Mutating a minibinder against a Lar family protein

The target is a Lar family restriction alleviation protein from Enterobacterales, or possibly one domain of it. Its site combines an N-terminal helix with nearby strands and loops.

Target sequence: MNSLTYLEWMKHLPKDDGSYSSCECPACGKKGLSYQYFGFDNGDIGWKVIWCETCKSGVKISRTKILEGASRLIDFQEQERFFETKPELKLIV

Starting binder, 66 residues: NLGLTEEDVRQIRRLATEMVKEGYSLEEFRDFLREHKFFDPEDEEGKRLIESAYRIGRRIVEALNN

Predicted complex (target, then binder):
């Protein structure tokens, strides 16, 4: 169960996207957040999902700058499969 | 880049209301968004949405306190 607000999630996120693995989950306190960018072939704006691998709580950020060089899912079928393989995620959307 | 979506508007309005509830000013809200790369506060459409969302959030919070 993910009862946190967007603000509570964002307050706990690192300001650079490269530090997620050392970040504590605001829901359960366990260290280590995962993330995935989503977007288009080009440009630097997309969206992302951040979640805790331990308690599966997370947040969807609908508009974010994608770090240069970061992996992003563009193909609709790959995006759909991402969520289908992770049905346990409890995302604030 | 793409224009703002309905999801973007909903999310920023929700966040603005949450920040007003916790006592953040408009300037603190704008700085928070810039720091976290949530929206581009330098984009003119984004600037107006940020200000509008904050104003709406203030009205919501004031109504709740009555």
């Amino acid at each position: 169960m993910n009862s946190l607000t967007y603000l509570e999630w964002m307050k706990h996120l690192p300001k650079d996207d490269g530090s997620y693995s050392s970040c504590e989950c605001p829901a359960c306190g366990k260290k280590g957040l995962s993330y995935q960018y989503f977007g288009f072939d080009n440009g630097d704006i997309g969206w992302k999902v951040i979640w805790c691998e331990t308690c599966k709580s997370g947040v969807k950020i609908s508009r974010t700058k994608i770090l240069e060089g970061a992996s992003r899912l563009i193909d609709f079928q790959e995006q759909e499969r991402f969520f289908e393989t992770k049905p346990e995620l409890k995302l604030i959307v | 880049n793409l224009g703002l979506t309905e999801e973007d508007v909903r999310q920023i309005r929700r966040l603005a209301t949450e920040m007003v509830k916790e006592g953040y000013s408009l300037e603190e809200f704008r700085d928070f968004l810039r720091e976290h790369k949530f929206f581009d506060p330098e984009d003119e459409e984004g600037k107006r949405l940020i200000e509008s969302a904050y104003r709406i959030g203030r009205r919501i919070v004031e109504a709740l306190n009555n």

The binder's first helix lies along target Tyr6, Leu7 and Ser62, while its second helix and the following loop reach target Met10, Lys15 and Lys65. All structures and changes in binding described here are computed, not measured.

Lys37 to Arg with Phe38 to Met in the binder: likely a better binder than the starting design. The lysine only rests against target Lys65. Arginine adds hydrogen bonds to target Tyr37 and the Thr64–Lys65 stretch and reaches Leu67, despite the like charge of Lys48 nearby. Residue 38 moves from target Arg63 to hydrophobic Ile61. Either mutation could be responsible, and both carry forward.

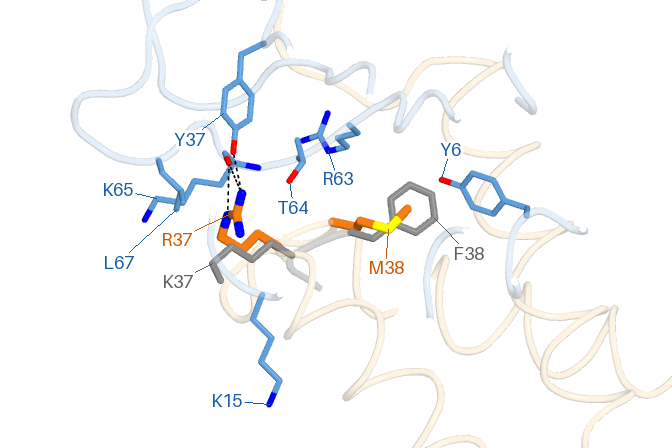
Lys37 to Arg and Phe38 to Met near target Tyr37, Arg63 and Lys65, with old side chains gray, new ones orange and target residues blue. Only one of the repeated predictions is pictured each time, with dashes for its possible hydrogen bonds; the text follows the consensus of the predictions, so the two can differ.

Next is Gln11 to Asn. Predicted verdict: a large loss. Glutamine hydrogen-bonds to target Tyr6, Ser62 and the backbone of Lys60 and Ser62. Asparagine keeps only a bond to Ser62, probably because its amide, one carbon shorter, cannot span the network.

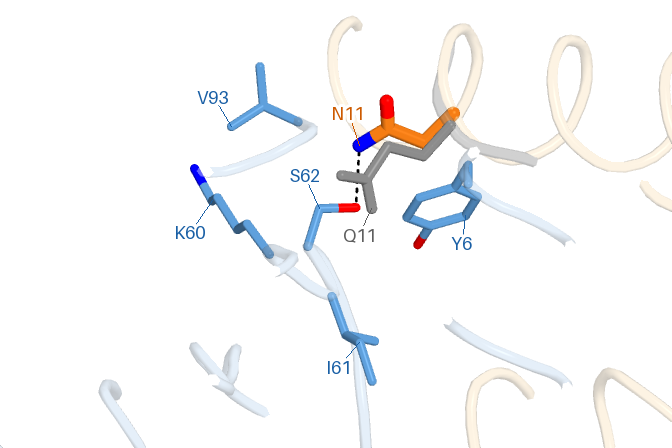
Gln11 to Asn beside target Tyr6, Lys60 and Ser62.

Under Arg14 to Lys with Arg37 to Glu, predicted affinity goes down. Lysine still bonds to the backbone of target Val93 but leaves Tyr6. Glutamate loses all of Arg37's hydrogen bonds and merely touches target Lys65. An acid might seem suited to these lysines, yet no salt bridge forms.

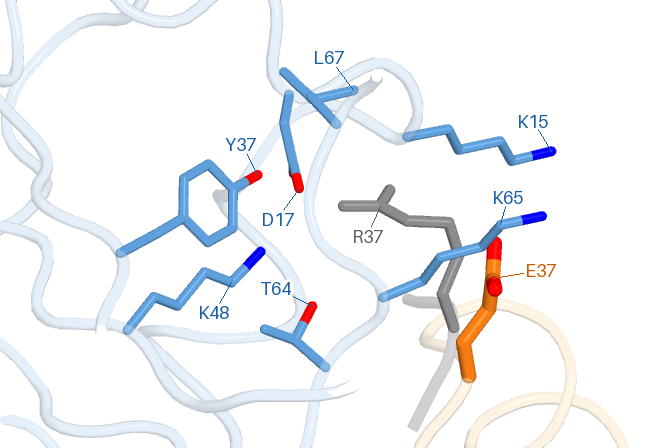
Arg37 to Glu near target Tyr37, Lys48 and Lys65.

With Leu4 to Phe, binding is expected to increase relative to the running best. Both side chains lie against target Arg63, so the contacts do not explain the gain, though an aromatic face may cover arginine better. Phe4 stays.

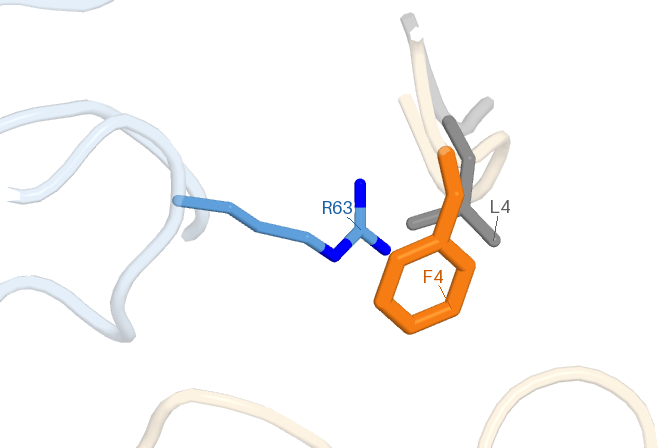
Leu4 to Phe beside target Arg63.

The Leu15 to Ala variant is modelled as a worse binder than the running best. Leucine touches both Tyr6 and Leu7 on the target helix, whereas alanine reaches only Tyr6, presumably leaving hydrophobic surface uncovered.

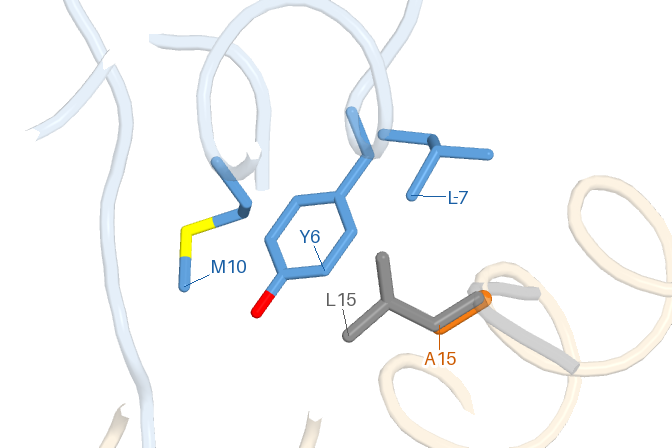
Leu15 to Ala facing target Tyr6, Leu7 and Met10.

Arg14 to Leu with Leu15 to Gln: likely a far poorer binder than the running best. Residue 14 gives up target Tyr6 and Val93 and finds no stable partner. Gln15 keeps target Tyr6 but loses Leu7, putting a polar group against a greasy patch. Both may contribute.

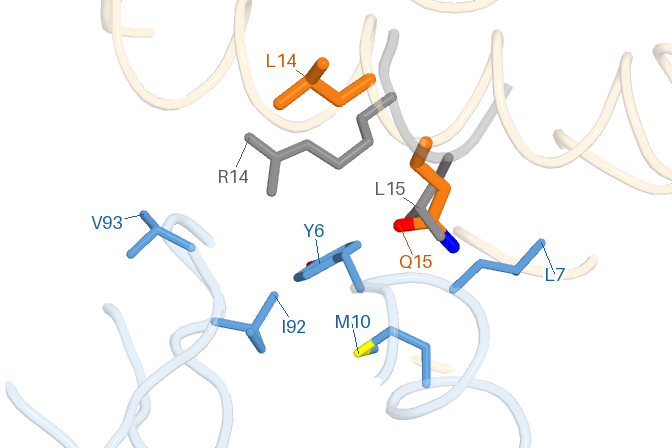
Leu15 to Gln and Arg14 to Leu near target Tyr6, Leu7 and Val93.

Next is Leu15 to Tyr with Glu35 to Ile. Predicted verdict: a large loss. Tyrosine gains a hydrogen bond to target Tyr6 but loses Leu7, and binder Gln11 lets go of Tyr6, suggesting that the ring disturbs its neighbor. Ile35 still touches target Lys15 but cannot form glutamate's salt bridge.

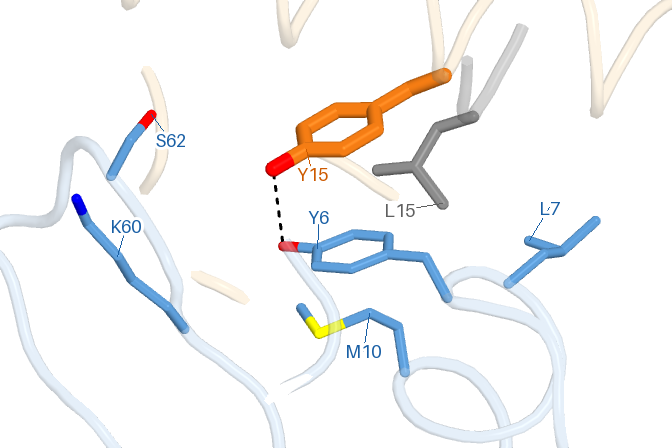
Leu15 to Tyr among target Tyr6, Leu7 and Ser62.

Under Gln11 to Val, predicted affinity goes down. Valine sits against target Tyr6 but makes none of glutamine's hydrogen bonds. It costs less than asparagine did, perhaps because nonpolar contact with the ring partly compensates.

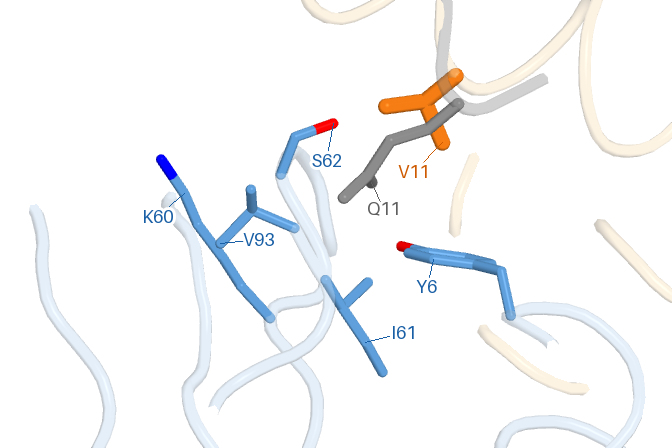
Gln11 to Val beside target Tyr6, Lys60 and Ser62.

With Glu18 to Arg and Glu22 to Asp, binding is expected to decrease. Residue 18 keeps target Leu7 but leaves Thr5, and a positive charge probably suits the start of a helix poorly. The shorter Asp22 only grazes target Leu7 and loses the salt bridge to Lys11. Their separate effects are unknown.

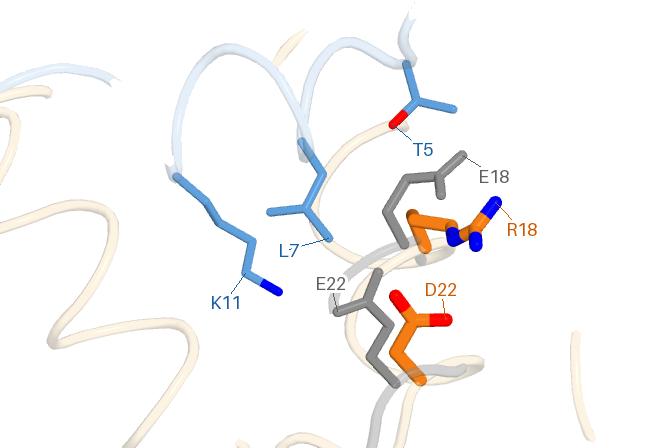
Glu18 to Arg and Glu22 to Asp near target Thr5, Leu7 and Lys11.

The Phe32 to Met variant is modelled as a better binder than the running best. Methionine keeps target Met10 and Lys11 but drops Leu7. Binder His36 gains contact with target Leu13, while binder Glu22 loses its salt bridge. The trade is not obviously favorable, but a flexible side chain may let the second helix settle better. Met32 carries forward.

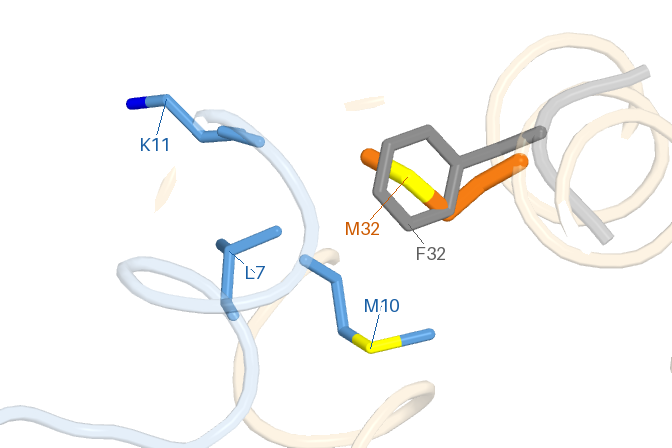
Phe32 to Met against target Leu7, Met10 and Lys11.

Phe4 to Leu with Arg37 to Ala: likely a far poorer binder than the running best. Leucine still meets target Arg63, but undoes an earlier gain. Alanine keeps a backbone hydrogen bond and contact with target Lys65 while losing Lys15, Tyr37 and Leu67. Binder Gly3 and Asp8 also lose their bonds to target Arg63, so both ends of this patch appear to loosen.

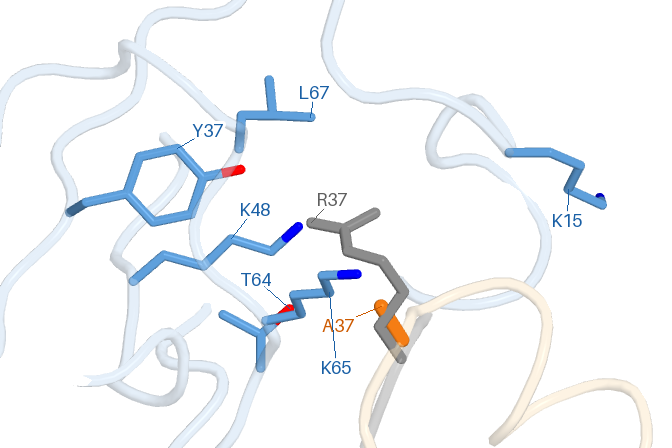
Arg37 to Ala near target Tyr37, Lys65 and Leu67.

Next is Leu15 to Asn. Predicted verdict: a large loss. Like every other replacement here, asparagine keeps target Tyr6 and loses Leu7. Binder Arg14 and Glu18 also lose contacts with Tyr6. It fares worse than alanine, plausibly because burying an unpaired amide adds a cost.

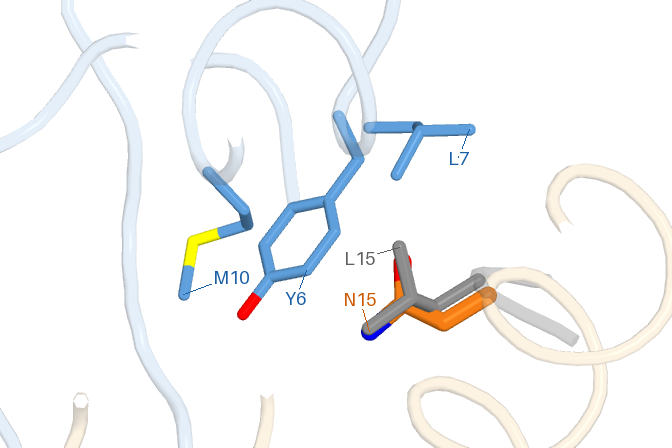
Leu15 to Asn facing target Tyr6, Leu7 and Met10.

Under Leu2 to Met with His36 to Gln, predicted affinity holds roughly steady. Residue 2 bonds to target Arg63 through its backbone either way. Gln36 preserves histidine's contacts with target Met10, Leu13 and Thr64, swapping a bond to the Met10 backbone for one to Pro14. The exchange looks even, and neither mutation is kept.

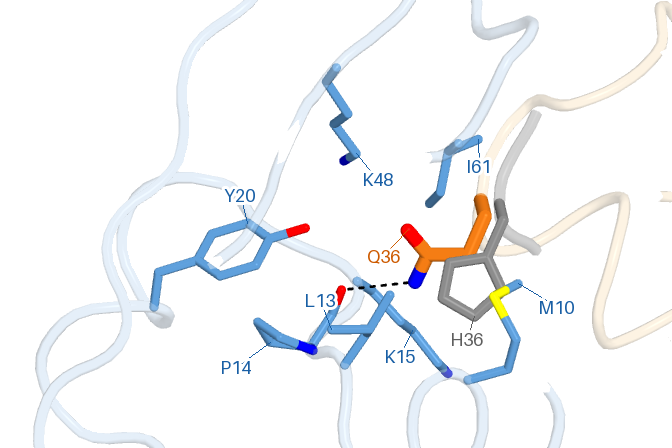
His36 to Gln among target Met10, Leu13 and Pro14.

With Gly3 to Pro, binding is expected to stay about level with the running best. The backbone hydrogen bond to target Arg63 survives and proline adds no contact. Gly3 remains.

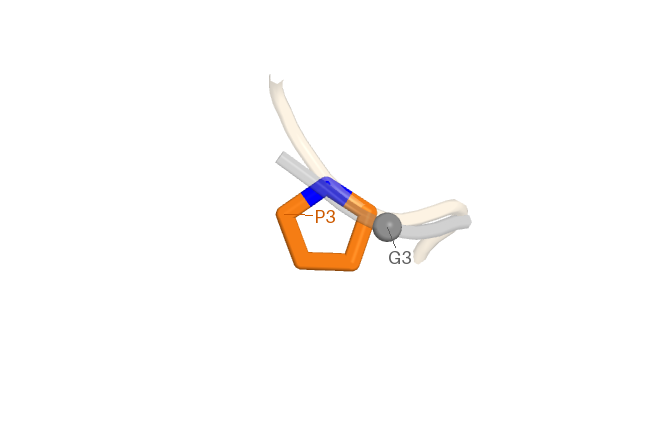
Gly3 to Pro, with no target residue near enough to draw.

The variant combining Arg14 to Met and Glu18 to Gln is modelled as a better binder than the running best. Methionine stays on target Tyr6 without arginine's bond to Val93. Glutamine keeps glutamate's bonds to the backbone of target Tyr6 and Leu7, but packs only against Leu7. No new contact explains the gain, though two neutral side chains may be cheaper to bury. Both carry forward.

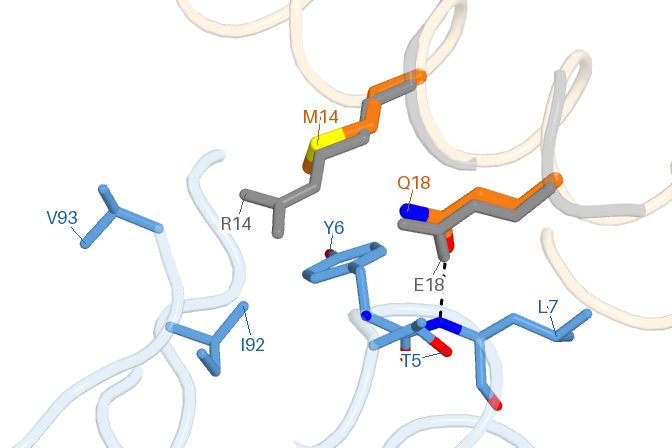
Glu18 to Gln and Arg14 to Met near target Tyr6, Leu7 and Val93.

Asn1 to Thr with Gln18 to Val: likely a far poorer binder than the running best. Residue 1 loses only a glancing contact with target Ile45. Valine touches target Ser3, Leu4 and Leu7 but cannot hydrogen-bond to the backbone at the helix start, which seems the likelier cause. Binder Arg10 also loses its bond to target Val93.

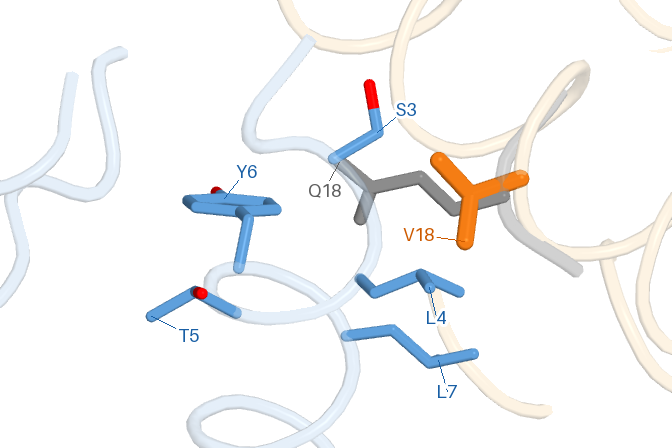
Gln18 to Val beside target Ser3, Leu4, Tyr6 and Leu7.

The overall best design carries Leu4 to Phe, Arg14 to Met, Glu18 to Gln, Phe32 to Met, Lys37 to Arg and Phe38 to Met. It is predicted to bind far better than the start, with a confidently modelled interface.

Final binder: NLGFTEEDVRQIRMLATQMVKEGYSLEEFRDMLREHRMFDPEDEEGKRLIESAYRIGRRIVEALNN

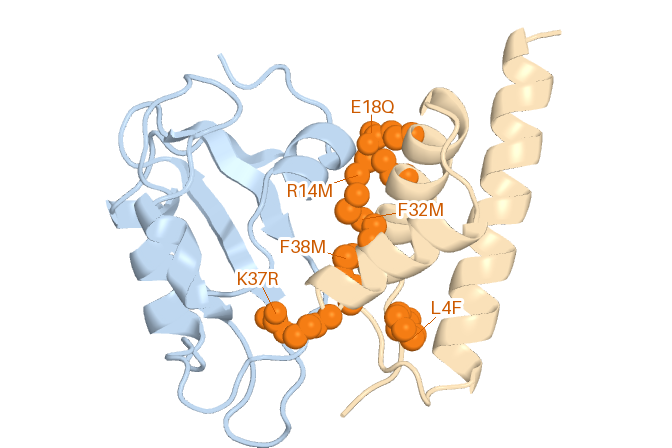
The final complex, with the target pale blue, the binder pale orange and mutated side chains as orange spheres.

The predictions favor a binder that covers the target's Tyr6–Leu7 patch and surrounds it with hydrogen bonds. The clearest preferences are leucine at binder position 15, touching both residues, and glutamine at 11, long enough to link target Tyr6, Lys60 and Ser62. Phenylalanine is favored at 4 against target Arg63, and methionine at 32 against Met10 and Lys11.

Evidence from paired mutations supports arginine at binder position 37, reaching target Tyr37 and Lys65, and methionine at 38 on Ile61. It also supports methionine at 14 on target Tyr6, with glutamine at 18 bonding to the backbone of the target helix. Binder positions 2, 3 and 36 tolerate the changes tried. The predictions argue against small, polar or bulky replacements at 15, shorter side chains at 11 and, less certainly, alanine or glutamate at 37, valine or arginine at 18, and giving up the glutamates at 22 and 35.